The target was an AbrB/MazE/SpoVT family DNA-binding domain-containing protein from bacteria.

Target sequence: MKNEFEDDLIIVPVPPLVAVLLNLEKKKGSSLTEGEVLEARDNAVCIALPKGVCDAIAESRGYNDIDPERAWEEWVEIRSSLQAGSDS

Starting nanobody, numbered sequentially along the chain: QVQLVESGGGLVQPGGSLRLSCAASGFSIRFYGFNWYRQVPGQGLEWVTSIDGIGNSDYADSVKGRFTVSRDNPKSTVSLQMNSLKPEDTGVYYCMAEFILIPEHRHWGQGTQVTVSS

Structure prediction before any mutation:
């Protein structure tokens, strides 16, 4: 018998992977390498949540986390944005 | 170079409509919240509306029901639809992008003039 809460469970990092990477780069003091980003993803603390709960969390915090399957590509985009921009 | 460019302003009669656009270049807007502010000559900036990274919006009481903010991340634009315009809406409208996880990291546009007059 399936538990309704176990249908459509999604494994998500807690805290969000984007927050983990921002903190790691701040602590490092320089750009993270691809290896460092993928290692942080692989070591991330994760929990299993129903999709509806994941959607509610994203709505409450105001953004969707990066996709762990595209962690490097999405991190490069974020870093590029932060390095290009400053308060004008 | 990082840039936000507002457009779509102009002269319109009371009761009319305008659609402002804020075009971002030189950065990805995905993790940025956007705000619209307006400046009436001789007064400070007034917050008008905000939209977060997934499209949730909030409005100043003076514009609720008349203004609608939206975003199009693939096109790197944020839009402000302004309906039922009043002379009180006259001012320079600025968009401002703020990185959601680091609010001090922000960009301002140069503004677009909206004039509501007979």
């Amino acid at each position: 018998m399936k538990n309704e809460f176990e249908d459509d469970l999604i494994i998500v990092p807690v805290p969000p992977l984007v927050a983990v990477l921002l903190n790691l780069e701040k602590k490092k003091g320089s750009s993270l390498t691809e290896g460092e980003v993928l290692e942080a993803r692989d070591n991330a603390v994760c929990i299993a949540l129903p999709k509806g709960v994941c959607d509610a969390i994203a709505e409450s915090r105001g953004y969707n986390d990066i996709d762990p399957e595209r962690a490097w590509e999405e991190w490069v985009e974020i870093r590029s944005s932060l390095q290009a921009g400053s308060d004008s | 170079q990082v840039q936000l460019v507002e457009s779509g302003g102009g002269l319109v009669q009371p009761g009319g409509s305008l659609r402002l656009s804020c075009a971002a270049s030189g950065f990805s807007i995905r993790f940025y919240g956007f705000n619209w502010y307006r400046q009436v000559p001789g007064q400070g900036l007034e917050w008008v509306t905000s939209i977060d990274g997934i499209g949730n919006s909030d409005y100043a009481d003076s514009v609720k029901g008349r203004f609608t903010v939206s975003r199009d991340n693939p096109k790197s634009t944020v839009s402000l639809q302004m309906n039922s315009l009043k002379p009180e809406d006259t001012g320079v409208y600025y968009c401002m992008a703020e990185f959601i996880l680091i609010p001090e990291h922000r960009h301002w546009g140069q503004g677009t003039q909206v004039t509501v007059s007979s």

All structures and binding outcomes described here were computed, and none was measured.

Introducing F31Y into the binder's CDR1 brought no real shift in predicted binding. The phenylalanine had packed against target V18, Y63, I66 and I78. Tyrosine kept only I78 but added a hydrogen bond to target E74, apparently an even trade. The starting design remained the parent.

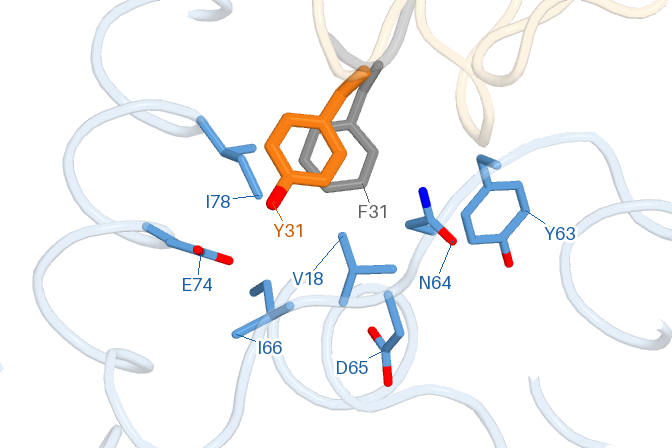
F31Y near target V18, Y63, I66, E74 and I78, with the old side chain gray, the new one orange and the target blue. Here and below, any dashes link polar atoms that lie close in one sampled model; the text goes by what most predictions agree on, which may be fewer bonds.

The candidate carrying G53R, I54L and N56L in CDR2 and L101Y in CDR3 lost heavily to the parent on predicted affinity. The CDR2 residues had hydrogen-bonded to the backbone of target G62 and E59, while binder L101 lay against target V18, L22 and Y63. No reliable pose emerged, and no single edit could be blamed.

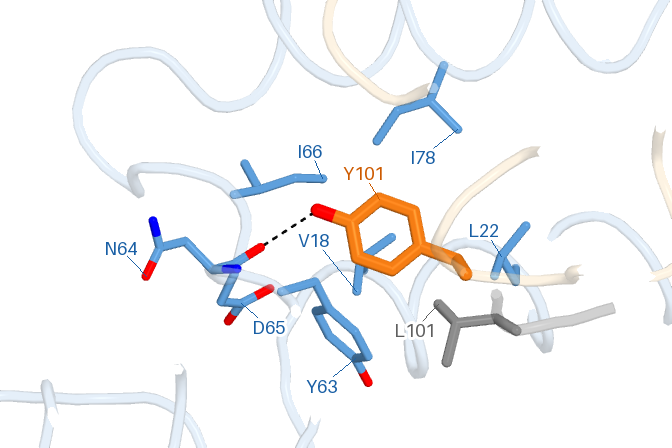
L101Y near target V18, L22 and Y63.

With I54N alone, predicted binding moved downward. The isoleucine had rested on target E59, G62 and Y63, its backbone bonded to that of G62. The candidate's placement was uncertain, but a small polar amide was probably a poor substitute for that nonpolar cover.

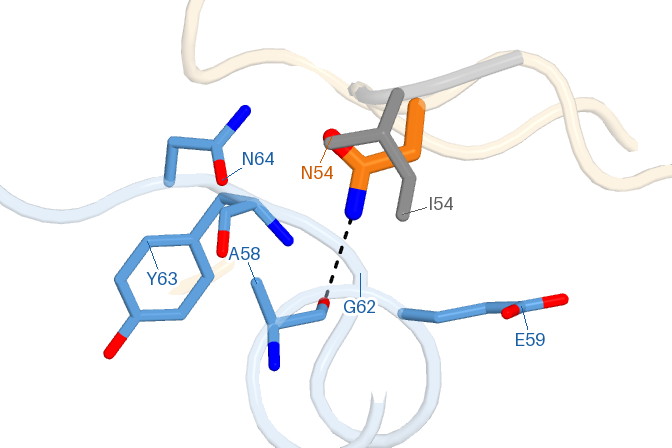
I54N near target E59, G62 and Y63.

D52N and G53N together were predicted to make binding much weaker. Both CDR2 positions had met target G62, D52 by packing and G53 through a backbone hydrogen bond. So close an approach may have left little room for asparagine at 53, though the pair yielded no dependable structure to check. The parent was kept.

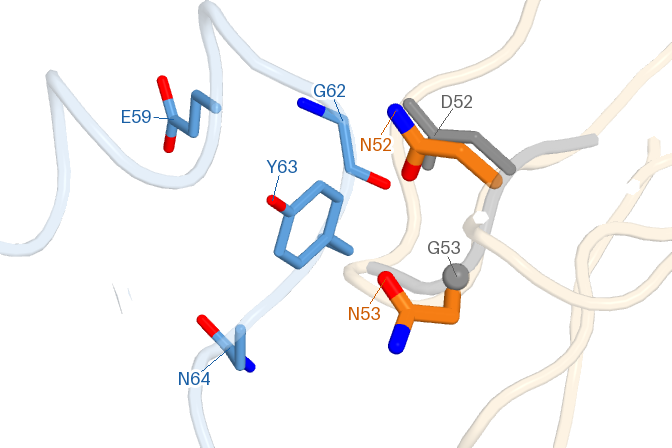
G53N and D52N near target G62, Y63 and N64.

The computed effect of Y32W, in CDR1, was negligible. Tyrosine had touched target S81, and the larger indole also reached L82. Binder L101 gained target A19, but binder S28 lost a backbone hydrogen bond to target S81. These changes may have cancelled, and the edit was not retained.

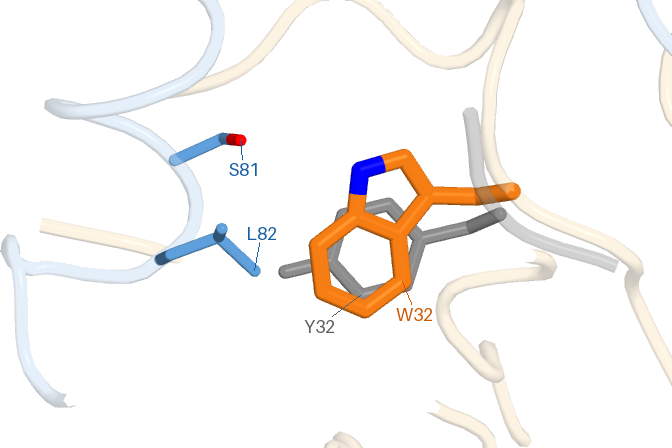
Y32W near target S81 and L82.

The paired edits I54V and H105V helped predicted binding. V54 added target A58 to the isoleucine's packing partners but lost the backbone bond to G62. In CDR3, V105 gave up the histidine's contacts with target G85 and stayed on L82, a natural partner for an aliphatic side chain. Elsewhere, target S81 gained a hydrogen bond from binder Y32 and lost one from binder S28. The pair shared the credit, and this candidate became the parent.

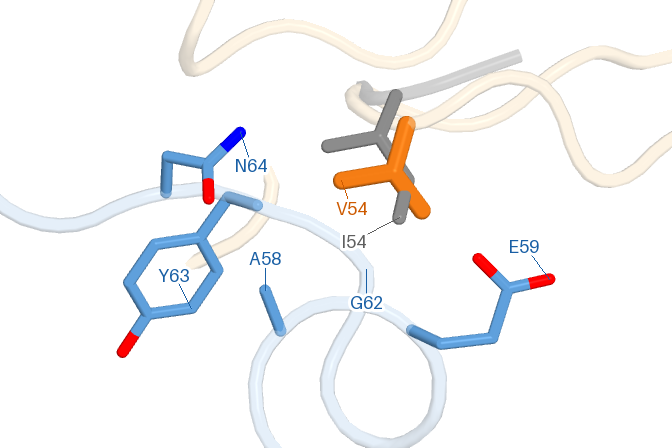
I54V near target A58, E59, G62 and Y63.

Introducing R30K into CDR1 improved predicted binding. Arginine had formed a salt bridge with target E74 and hydrogen bonds to the backbone of N64 and D65. Lysine kept the bridge and the D65 bond, and packed against N64 instead of bonding to it. Its slimmer tip perhaps fitted this acidic site more comfortably. The edit was carried forward.

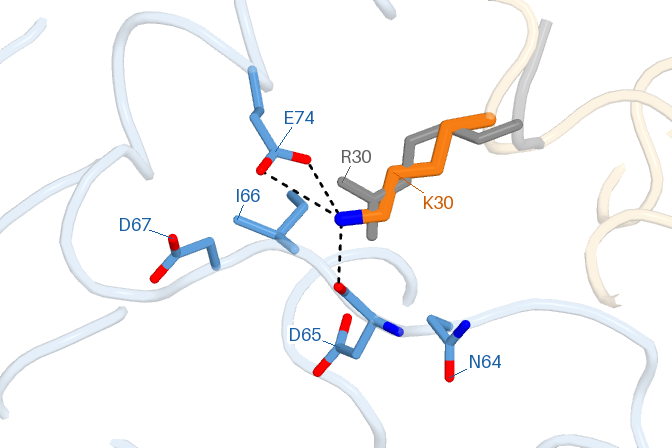
R30K near target N64, D65 and E74.

The candidate with F31V, Y32H, D52Y and V54M fell far behind the parent on predicted affinity. Binder H32 and Y52 preserved their predecessors' contacts, and M54 regained the backbone bond to target G62. However, V31 held only target I78, where phenylalanine had also covered V18, Y63, D65 and I66. The pose shifted, and binder K30 lost target N64 and D65. Removing the ring was a plausible cause, though it was not isolated.

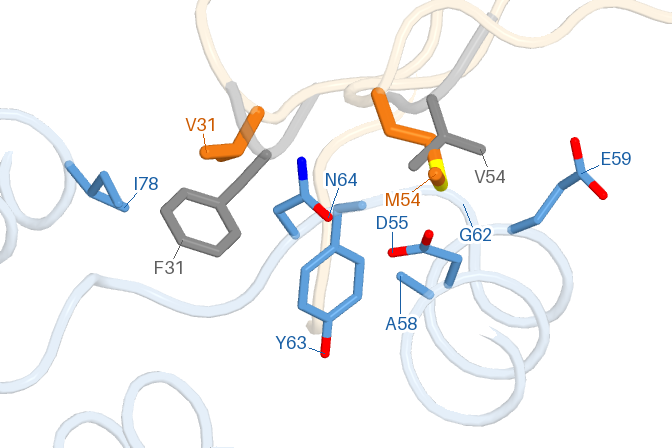
V54M and F31V near target A58, E59, Y63, N64 and I78.

For Y32W, D52N, G53A and V54Y together, the predicted direction of binding was upward. W32 exchanged a hydrogen bond to target S81 for packing on L82, and N52 stayed against target G62. A53 kept its backbone bond to G62 while its methyl reached target Y63. Y54 lay across target A58, E59 and G62 and restored the second backbone bond, although binder F31 lost target V18 and Y63. Since Y32W had been neutral earlier, a closer CDR2 fit may have contributed. All four edits entered the parent.

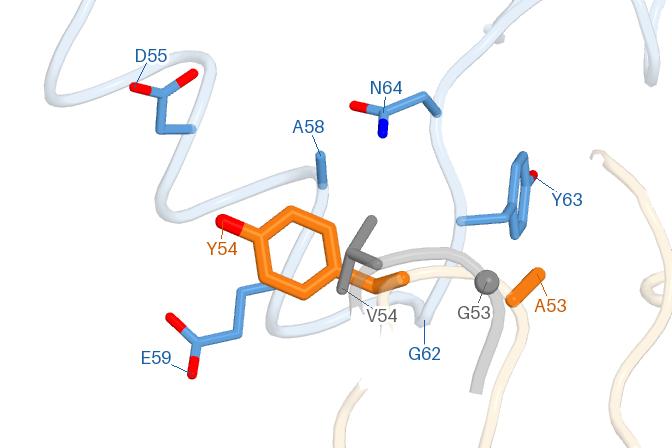
V54Y and G53A near target A58, E59, G62 and Y63.

K30R with V105T was predicted to weaken binding. Arginine preserved the links to target D65 and E74 but lost the packing on N64. Threonine, with a hydroxyl in place of one valine methyl, scarcely reached target L82. Either loss could have mattered, and both edits were dropped.

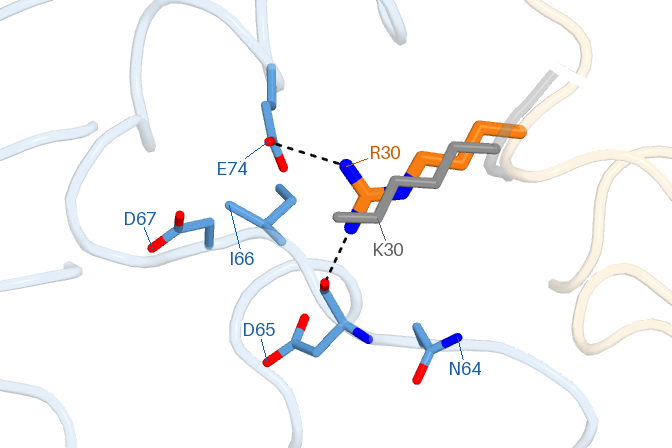
K30R near target N64, D65 and E74.

For K30S, the computed change in binding was a decrease. Lysine had engaged target N64, D65 and E74, whereas serine made no lasting contact. It was presumably too short to reach them, and it had no charge to offer E74.

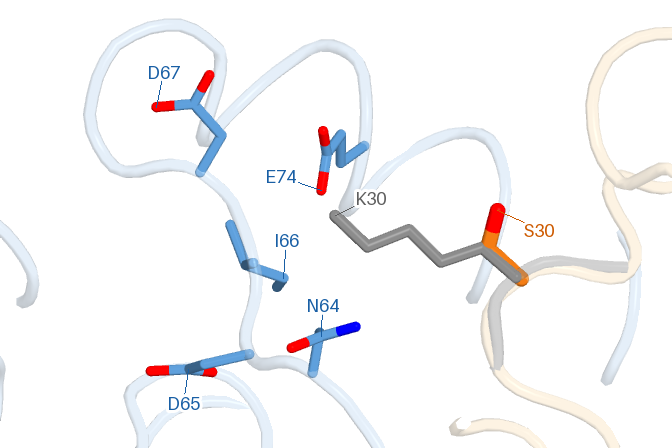
K30S near target N64, D65 and E74.

The K30R edit on its own hurt predicted binding. The salt bridge to target E74 and the bond to D65 survived, but the N64 packing was again lost. Binder F31 also lost target D65, and binder H107 its hydrogen bond to the backbone of target S81. In both directions of the swap, lysine had fared better, suggesting that shape mattered alongside charge.

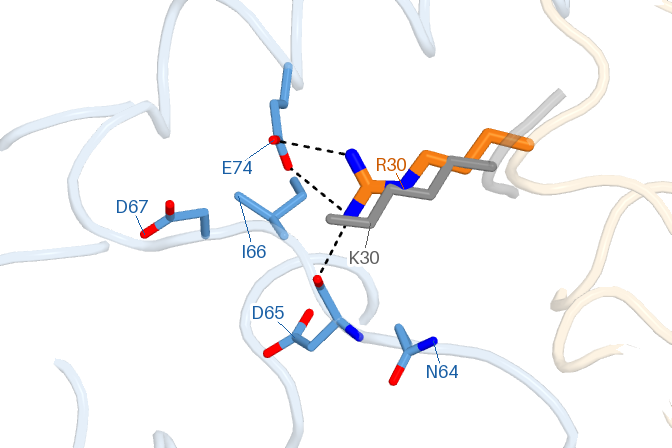
K30R near target N64, D65 and E74.

Introducing F31P produced a steep decline in predicted binding. The parent's ring had packed on target D65, I66 and I78, and the candidate could not be placed with confidence. Proline probably both removed that packing and constrained the CDR1 backbone.

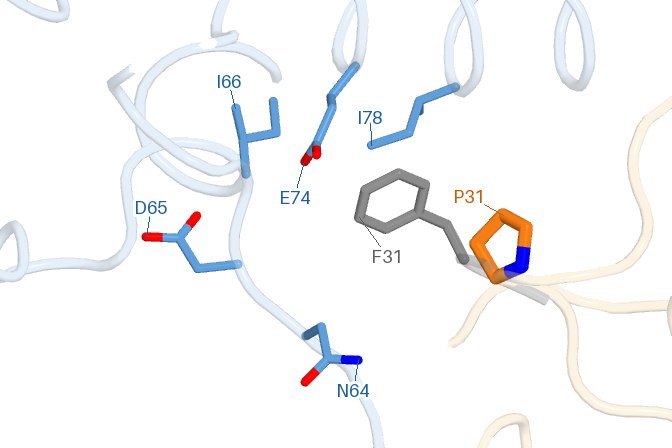
F31P near target D65, I66 and I78.

Against the parent, the F31I and Y54H candidate lost by a wide margin on modelled affinity. It replaced the ring lying on target D65, I66 and I78 with a branched chain, and the one on A58, E59 and G62 with a smaller, polar ring. No trustworthy pose separated the effects, but the result was consistent with a preference for an aromatic at binder position 31.

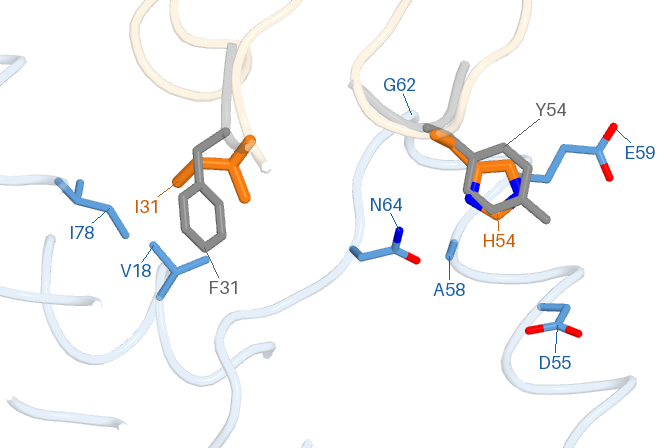
Y54H and F31I near target A58, E59, G62 and I78.

With A53M, predicted binding went sharply downward. Alanine had sat against target Y63, its backbone bonded to G62. The new pose was unresolved, but crowding seemed likely, since arginine and asparagine at this position had also appeared only in much poorer candidates.

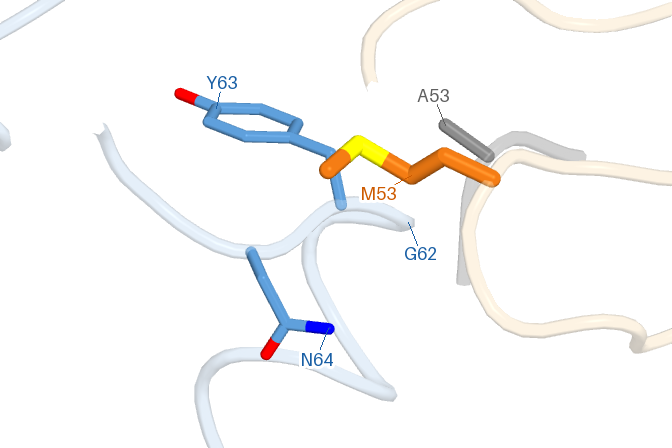
A53M, laid onto the parent's pose, near target G62, Y63 and N64.

F27W, S28D, Y54I and F99V together were expected to make binding far weaker. In the parent, F27 touched target S81, S28 touched E77, Y54 covered A58, E59 and G62, and F99 packed on L22, I78 and L82. Aspartate might have repelled target E77, and valine might have left the hydrophobic patch underfilled. Without a credible pose, both explanations remained conjecture.

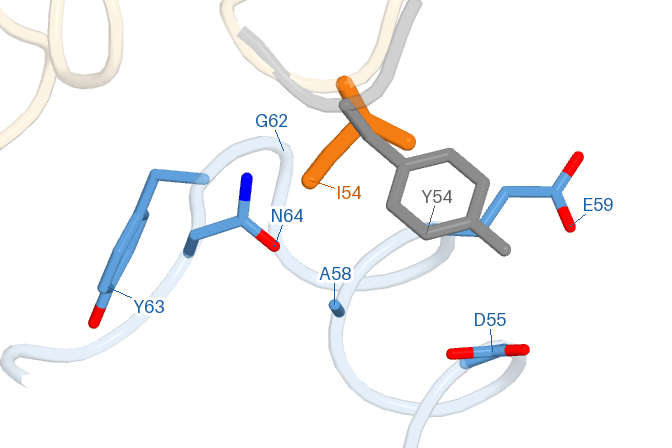
Y54I near target A58, E59 and G62.

The computed effect of L101A was a decrease in binding. The CDR3 leucine had spanned target V18, A19, L22 and Y63, while alanine only grazed L22. Binder S28 also lost target E77. The shorter side chain most likely left this nonpolar surface uncovered.

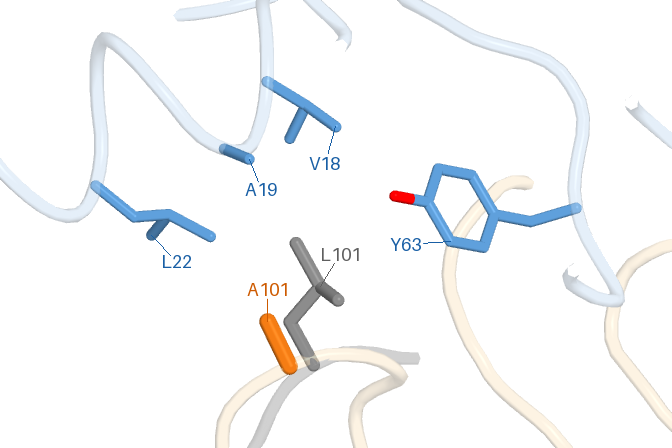
L101A near target V18, A19, L22 and Y63.

The K30L and V105F edits together badly hurt predicted binding. Leucine gave up the lysine's salt bridge and its contacts with target N64 and D65, and merely brushed E74. F105 still packed on target L82, as valine had. The lost polar contacts were the likelier cause, although the edits were not separated.

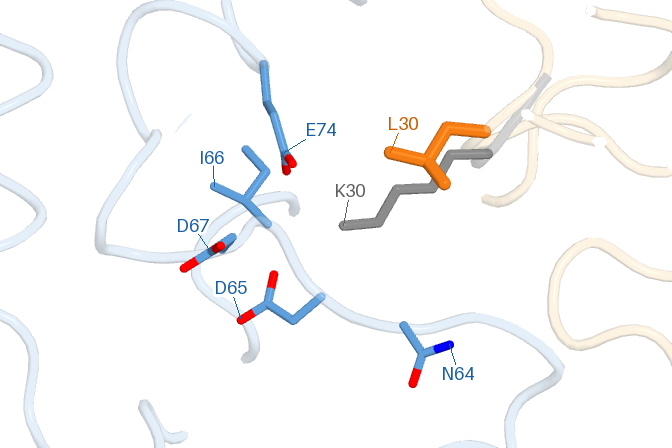
K30L near target N64, D65 and E74.

The best design was therefore the parent carrying R30K, Y32W, D52N, G53A, I54Y and H105V. It had a confidently modelled interface and was predicted to bind far better than the start.

Final sequence: QVQLVESGGGLVQPGGSLRLSCAASGFSIKFWGFNWYRQVPGQGLEWVTSINAYGNSDYADSVKGRFTVSRDNPKSTVSLQMNSLKPEDTGVYYCMAEFILIPEVRHWGQGTQVTVSS

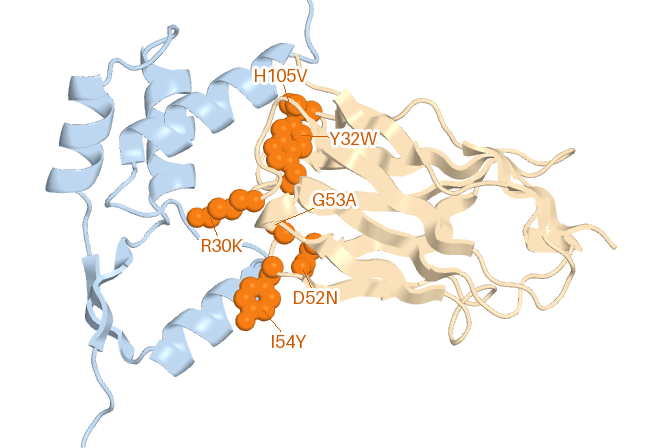
The final complex, with the target pale blue, the binder pale orange and the side chains that differ from the start as orange spheres.

For this target, the predictions favored lysine at binder position 30, bridging to target E74 while meeting N64 and D65, and an aromatic ring at 31 against target I78. In CDR2 they favored glycine or alanine at 53, with the backbone bonded to target G62. Position 54 accepted isoleucine, valine or tyrosine over target A58 to G62, with tyrosine in the best combination.

The favored designs also covered the target's nonpolar helical surface. Binder L101 lay on target V18, A19, L22 and Y63, binder F99 on L22, I78 and L82, and binder V105 on L82. Position 32 accepted tyrosine or tryptophan beside target S81. Of these, only L101 was shown by a single edit to matter.

The predictions argued against arginine or uncharged residues at 30, proline at 31, long side chains at 53, asparagine at 54 and alanine at 101. Branched aliphatic residues at 31 were also disfavored, though the evidence came only from combined edits.